Side-chain changes in an antibody Fv modelled against a glutaredoxin family protein

The target is a glutaredoxin family protein from Bacilli: MKVLFYTKDHCSLCDDAMAFLYMLERDFHFDIEERDIYTNDTWLAEYQLRIPVVEVNGEQLDCEGMSYEALADLLKRAAHE

The starting Fv, with its heavy chain (HC) and light chain (LC) each numbered sequentially, is: VH: QVQLVQSGAEVKKPGSSVKVSCKASGYTFNKSSISWVRQAPGQGLEWIGGIILLFDTTNYNAKFQGRVTITVDKSTTTAYMELSSLRSEDTAVYFCARSESRNENYGLDVWGQGTTVTVSS VL: DIQMTQSPSSLSASVGDRVTITCKASQSISKELAWYQQKPGKAPKFLIYAASFLASGVPDRFSGSGSGTDFTLTISSLQPEDFATYFCQQYYINPYTFGQGTKLEIK

This is the structural model for those sequences.
């Protein structure tokens, strides 16, 4: 499965979310596509107040809900598709 | 309707501490960040530090590391900045300011009225 | 620390003039730059974020541009209420430094 990761440089919660994804690679098979929001005006306009954002199969998890457990649950739902 | 209201002016002696309060109202306090910025008389603006309220994560300008503490009381929607070991060059107006970003200090869209701190012997 | 250098330090202009203020970063900050307006005795007012996005309620005579190290604030037709000091701020790397300010005065 493909995981879209909306992020930026110098973002500590973004670094934490990436670390969670690396830990979850032990339990799930996915490829991470990193999207630096400052390289695309559409991503910047959409995500600048919400980063980090993880998207799998159109379902998103943003900074408000970001945790290891929430990411694991998202990946579990996506794996059952 | 979104407001940040700060505590009143302070006159302090060198070597003492000051604690400035910043009461937030009119928005969801926990979905933002609070920064502290100061302005010495006739000078520019200097970022001191901030707190990301969603995670209680504090960040400090290294210039102030060890002398500044930023805290919050979520039940009263109030942020605090305490600056210790005061010197005459700490004489400034101290502002609190909000960022709408839930994760980092992006642009500071709402500012408190400022608190004048005067450090003199 | 990233040094933010504004030009000019002060400027005199007439109502209706087009005004341009620049801000230069000592290293790339991508587009992580804000602009503020400050009147004497008042807190700064938020104008622009992400180099070019207008803050809520800011008149469209204000615009921002730039990326990397060179940034510009433009007022297309100066109004009486626009006489103030203008600051840029980078929020790319801690500490989030401000420019020294540009004082805009009535001619």
């Amino acid at each position: 499965m493909k995981v879209l990761f909306y992020t930026k440089d110098h973002c500590s919660l973004c670094d934490d979310a990436m670390a969670f994804l690396y830990m979850l690679e032990r339990d799930f098979h996915f490829d991470i596509e990193e999207r630096d929001i400052y390289t695309n005006d559409t991503w910047l306009a959409e995500y600048q107040l919400r980063i980090p954002v993880v998207e799998v199969n159109g379902e998103q998890l943003d900074c408000e809900g970001m945790s290891y457990e929430a990411l694991a649950d998202l990946l579990k739902r996506a794996a059952h598709e | 309707q979104v407001q940040l209201v700060q505590s009143g002016a302070e006159v302090k002696k060198p070597g003492s501490s000051v604690k400035v309060s910043c009461k937030a109202s009119g928005y969801t306090f926990n979905k933002s960040s609070i920064s502290w910025v100061r302005q010495a008389p006739g000078q520019g603006l200097e970022w001191i530090g901030g707190i990301i309220l969603l995670f209680d994560t504090t960040n400090y300008n290294a210039k102030f590391q060890g002398r500044v503490t930023i805290t919050v009381d979520k039940s009263t929607t109030t942020a605090y900045m305490e600056l210790s070991s005061l010197r005459s060059e700490d004489t400034a107006v101290y502002f609190c300011a909000r960022s709408e970003s839930r994760n980092e200090n992006y642009g500071l869209d709402v500012w408190g009225q400022g608190t004048t701190v005067t450090v003199s012997s | 620390d990233i040094q933010m250098t504004q030009s000019p330090s002060s400027l005199s202009a007439s109502v209706g003039d087009r005004v341009t203020i620049t801000c230069k970063a000592s290293q790339s900050i991508s587009k992580e730059l804000a602009w503020y307006q400050q009147k004497p005795g008042k807190a700064p007012k938020f104008l622009i974020y992400a180099a070019s996005f207008l803050a809520s309620g800011v008149p469209d005579r204000f615009s921002g541009s730039g990326s990397g190290t060179d940034f510009t604030l433009t007022i297309s037709s100066l109004q009486p209420e626009d006489f103030a000091t203008y600051f840029c701020q980078q929020y790319y790397i801690n500490p989030y430094t401000f420019g020294q300010g540009t004082k805009l005065e009535i001619k």

Every structure and outcome described here comes from computation, not from laboratory measurement.

1. The binder with HC F55D and HC E104D should, by prediction, bind the target more avidly than the starting design. In CDR-H2, position 55 gives up its packing on target L13 and brings a negative charge near target D16, while position 104 in CDR-H3 loses only marginal contacts. Neither explains the gain, which may come from new contacts elsewhere: HC I52 meets target L13, HC E100 meets target L49, and HC N105 hydrogen-bonds to the backbone of target H10. This mutant becomes the template for further changes.

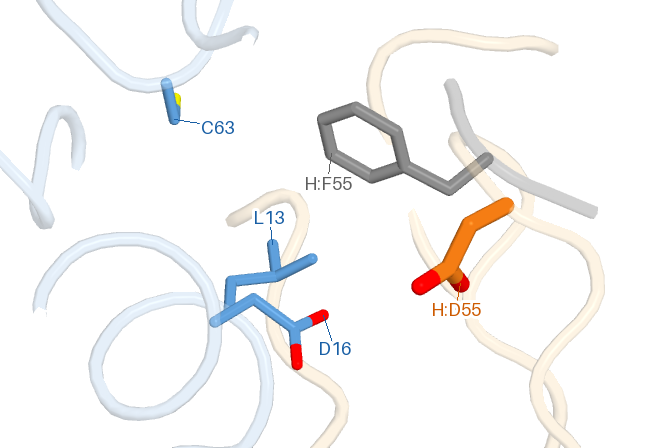
HC F55D beside target L13, D16 and C63, with the old side chain in gray, the new one in orange and target residues in blue. Dashes in these pictures mark polar contacts in a single prediction; some don't hold up in repeat predictions, and the text doesn't count them.

2. When HC E100F and HC N105D are introduced into CDR-H3, the modelled complex is about as tight as before. The phenylalanine keeps the contact with target L49, and the aspartate trades the bond to target H10 for a salt bridge with target K8. LC Y92 meanwhile lets go of target D9, possibly cancelling any benefit. The template is unchanged.

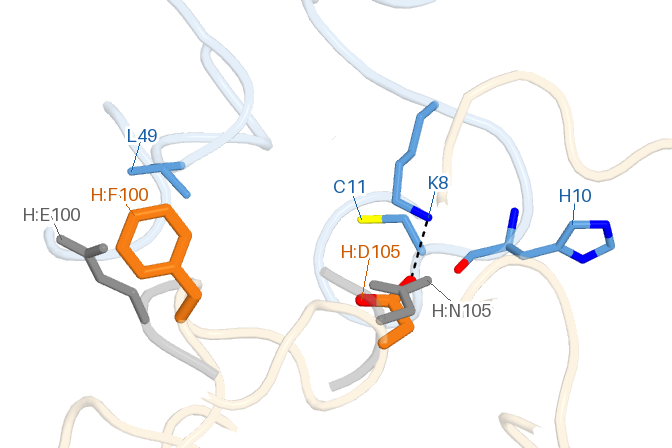
HC N105D and E100F with target K8, H10, C11 and L49.

3. In predicted binding, HC R102Y with LC K31W makes the binder far inferior to the template. There, HC R102 in CDR-H3 lies against target C63 and forms a salt bridge with target E64, while LC K31 in CDR-L1 rests on target Y38 and pairs with target D41. The mutant cannot be placed reliably on the target, so blaming the two lost charges is an inference. Neither change is kept.

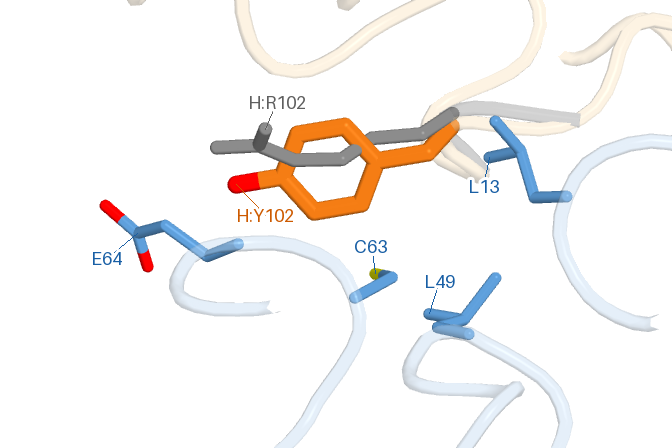
HC R102Y with target L13, L49, C63 and E64.

4. The prediction for HC S101V, LC K31L and LC F53I is that they make the Fv bind far worse. In the template, HC S101 only grazes target Q48 and L49, and LC F53 in CDR-L2 covers target L44 and A45. Leucine cannot reproduce the salt bridge of LC K31, a plausible cost, but no dependable model of the complex emerges. The template stands.

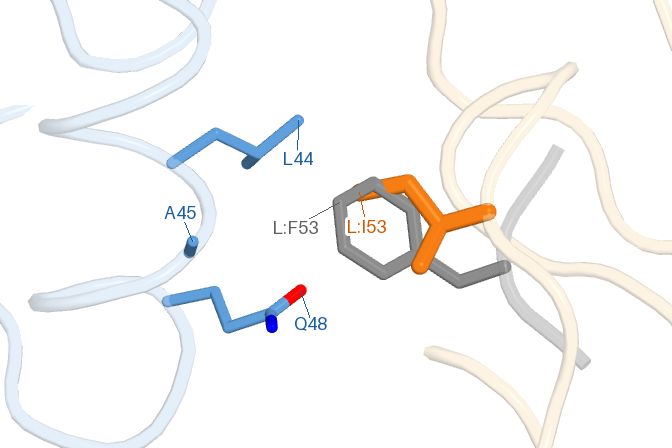
LC F53I with target L44, A45 and Q48.

5. The calculations indicate that HC K31N, E100L and Y106L together strongly favor complex formation. Position 31 in CDR-H1 surrenders a salt bridge with target E64, and HC N105 loses its bond to target H10. Both new CDR-H3 leucines sit against target L49, however, and HC D55 now reaches target L13. Surrounding a target leucine with nonpolar side chains may outweigh the polar losses. This mutant becomes the template.

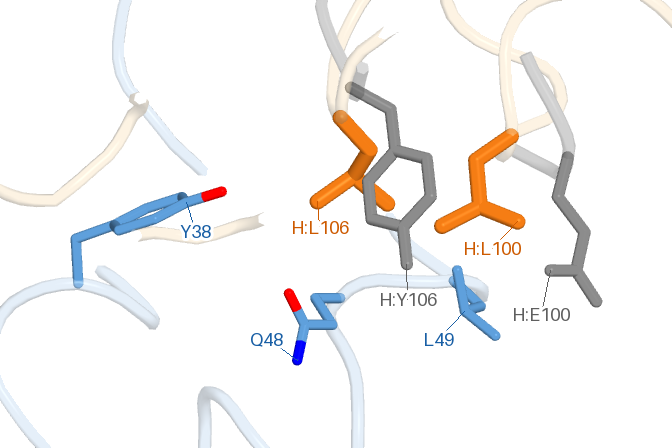
HC Y106L and E100L with target Y38, Q48 and L49.

6. The binder with HC D55N and LC K31N is expected to bind far less avidly than the template. HC N55 looks well suited, removing the repulsion with target D16 and hydrogen-bonding to target S12 and D16. LC N31 still touches target Y38 but has no salt bridge to target D41, the likelier source of the drop. Both changes are discarded.

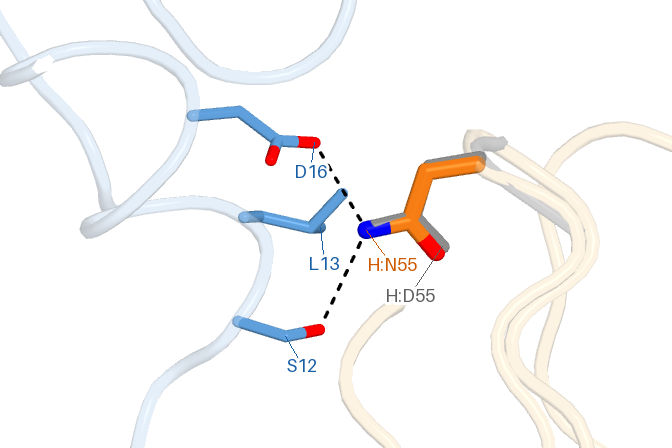
HC D55N with target S12, L13 and D16.

7. When HC D55R and LC I93S are introduced, the predicted complex is weaker. The arginine turns the repulsion with target D16 into a salt bridge, but the small serine in CDR-L3 loses the isoleucine's hold on target H10. That packing may be worth more than the new charge pair. The template is retained.

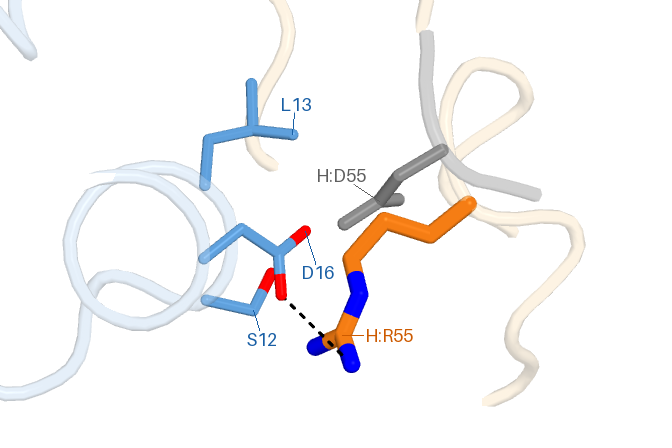
HC D55R with target S12, L13 and D16.

8. In terms of computed binding, HC N31R with LC A50S leaves the binder roughly on par with the template. The arginine restores a salt bridge to target E64, and the CDR-L2 serine hydrogen-bonds to target Q48, which alanine hardly reached. These added contacts bring no clear gain, consistent with a charge at HC 31 being dispensable. Neither change is carried forward.

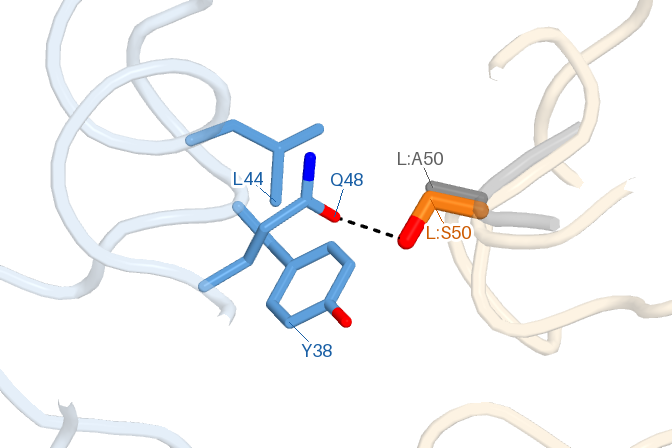
LC A50S with target Y38, L44 and Q48.

9. According to the calculations, HC N103H and LC S30G strongly disfavor complex formation. The histidine in CDR-H3 adds packing on target L49 and I51, but its backbone hydrogen bond goes to target Q48 instead of I51. The glycine in CDR-L1 loses only a glancing contact with target Y38, so the asparagine's particular bonding geometry is probably the larger loss. The template stays.

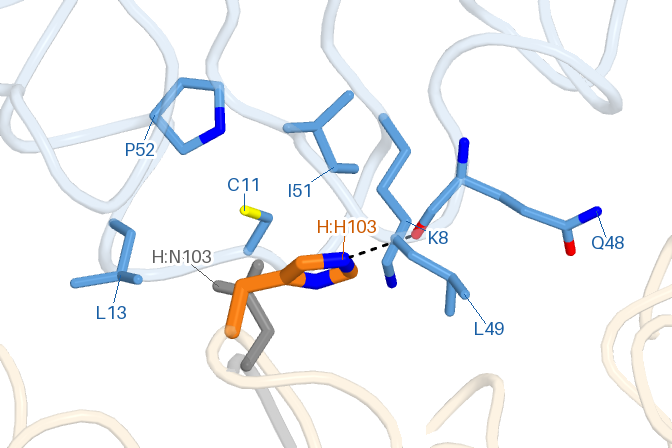
HC N103H among target residues including L13, Q48, L49 and I51.

10. The binder with HC L100F and HC N105D is predicted to bind more avidly than the template. The phenylalanine offers target L49 a larger nonpolar surface, and the aspartate turns a faint contact with target K8 into a salt bridge. HC T57 also gains a hydrogen bond to target S12. The same two residues make no clear difference in mutant 2, suggesting that their value depends on the surrounding sequence. This mutant becomes the template.

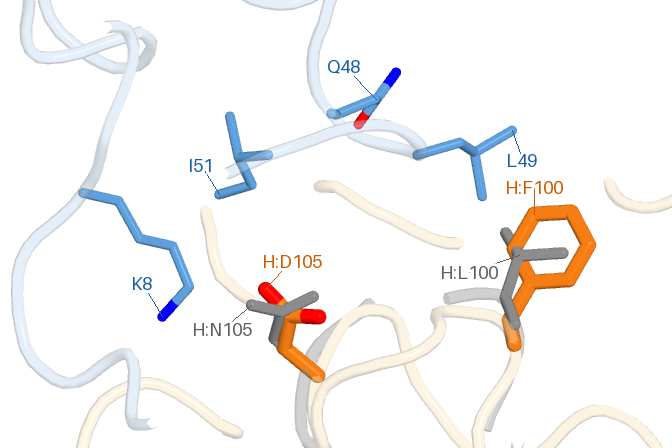
HC N105D and L100F with target K8, Q48, L49 and I51.

11. With HC L106V and LC E32Q, the binder is expected to hold the target more avidly than the template does. The valine leaves target Q48 but stays on target L49. The glutamine in CDR-L1 remains against target Y38 and replaces a salt bridge to target K8 with a hydrogen bond. With HC D105 already paired to that lysine, a second buried acid may be unnecessary. Both changes join the template.

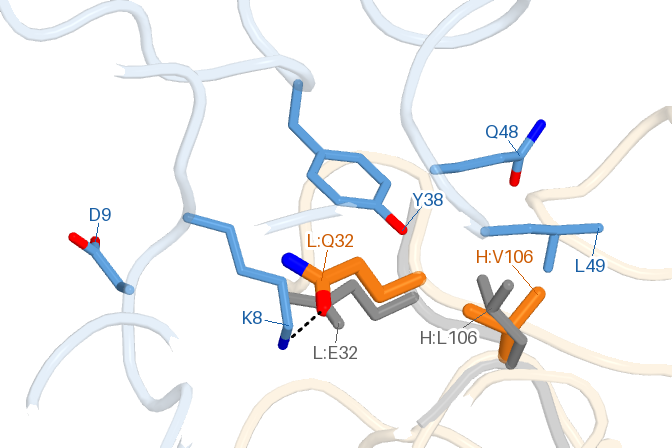
LC E32Q and HC L106V with target K8, D9, Y38, Q48 and L49.

12. When HC I52Q and HC N103P are introduced, the modelled complex is much weaker. The glutamine in CDR-H2 still contacts target L13. Proline, lacking a side-chain amide, forfeits the asparagine's hydrogen bonds to the backbone of target L13 and I51, probably the main cost. HC D55 and T57 also lose their contacts with target D16 and S12, respectively. The template is unchanged.

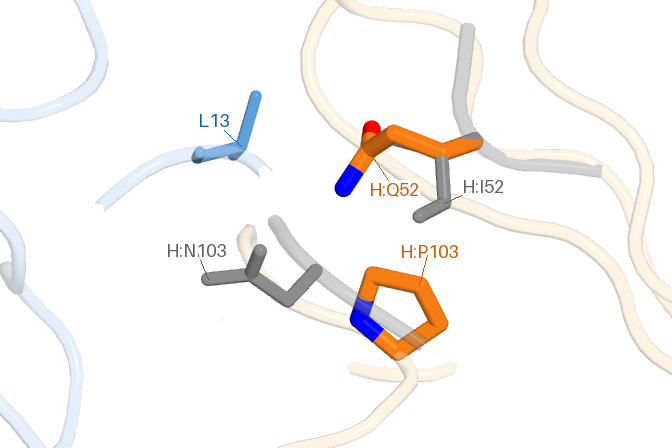
HC N103P and I52Q near target L13, with the old binder superimposed on the new pose.

13. In predicted binding, HC N103R with LC I93T leaves the binder far inferior to the template. Arginine may be too long for the site where the asparagine bonds to the target backbone, and threonine offers target H10 less nonpolar surface than isoleucine. Both readings are tentative because the mutant's placement is uncertain. Neither change is kept.

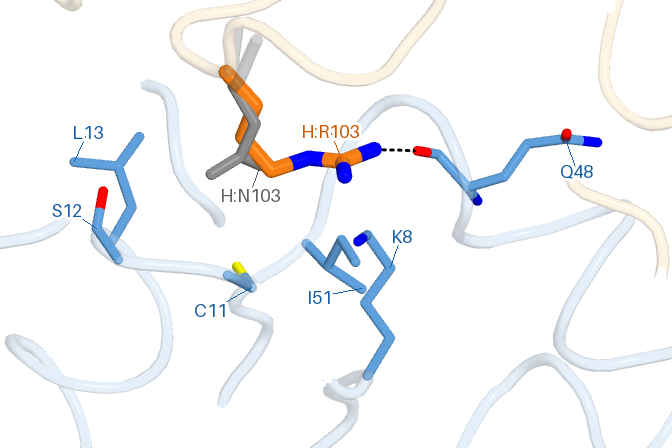
HC N103R among target residues including C11, L13 and I51.

14. The prediction for HC R102L and LC Y92N is that they make the Fv bind far worse. The leucine still lies against target C63 and E64 but cannot form the salt bridge, and the asparagine in CDR-L3 scarcely reaches target H10, where the tyrosine rested. HC N103 also loses its bond to the backbone of target L13. Any of these losses may contribute, and the template stands.

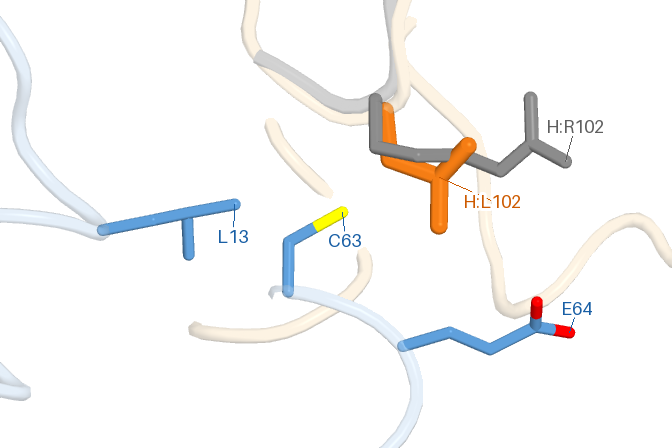
HC R102L with target L13, C63 and E64.

15. The calculations indicate that HC R102Y and LC Y49F strongly disfavor complex formation. The framework phenylalanine preserves the packing on target Q48. HC Y102 keeps its packing too, but offers target E64 a hydrogen bond in place of a salt bridge, and HC N103 again loses its bond to target L13. The missing arginine is therefore the likelier cause. The template is retained.

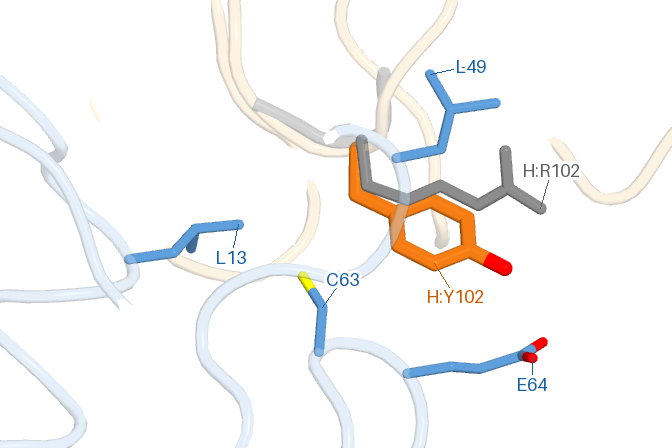
HC R102Y beside target L13, L49, C63 and E64.

The best design is mutant 11, which carries HC K31N, F55D, E100F, E104D, N105D and Y106V together with LC E32Q. Its interface is modelled with confidence, and it is predicted to bind far better than the starting Fv: VH: QVQLVQSGAEVKKPGSSVKVSCKASGYTFNNSSISWVRQAPGQGLEWIGGIILLDDTTNYNAKFQGRVTITVDKSTTTAYMELSSLRSEDTAVYFCARSFSRNDDVGLDVWGQGTTVTVSS VL: DIQMTQSPSSLSASVGDRVTITCKASQSISKQLAWYQQKPGKAPKFLIYAASFLASGVPDRFSGSGSGTDFTLTISSLQPEDFATYFCQQYYINPYTFGQGTKLEIK

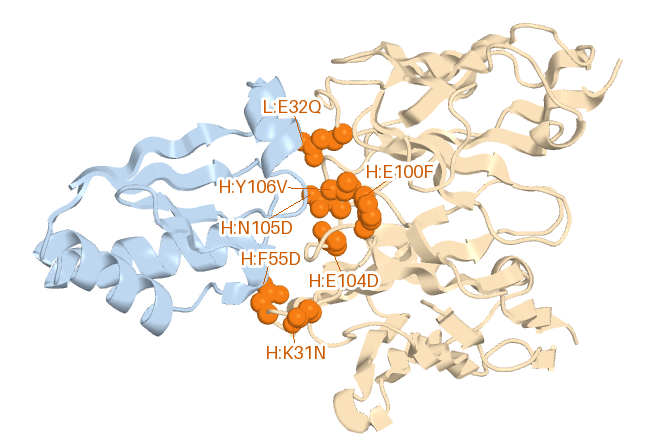
The whole final complex, with the target in pale blue, the binder in pale orange and side chains that differ from the start as orange spheres.

Because every mutant combines changes, the role of each position remains an inference. The predictions most consistently favor keeping three polar anchors: the positive charges of HC R102 and LC K31, facing target E64 and D41, and the small amide of HC N103, bonded to the backbone of target L13 and I51. Around these, they favor nonpolar side chains at HC 100 and 106 against target L49, and an acid at HC 105 with a neutral amide at LC 32 for target K8. They also favor retaining the bulk of LC Y92 and I93 against target H10.

The predictions argue against replacing any of the three anchors, even with a residue that preserves the packing. They also give little support to adding charge pairs for their own sake, since the mutants with arginine at HC 31 or HC 55 gain a salt bridge without any gain in expected binding.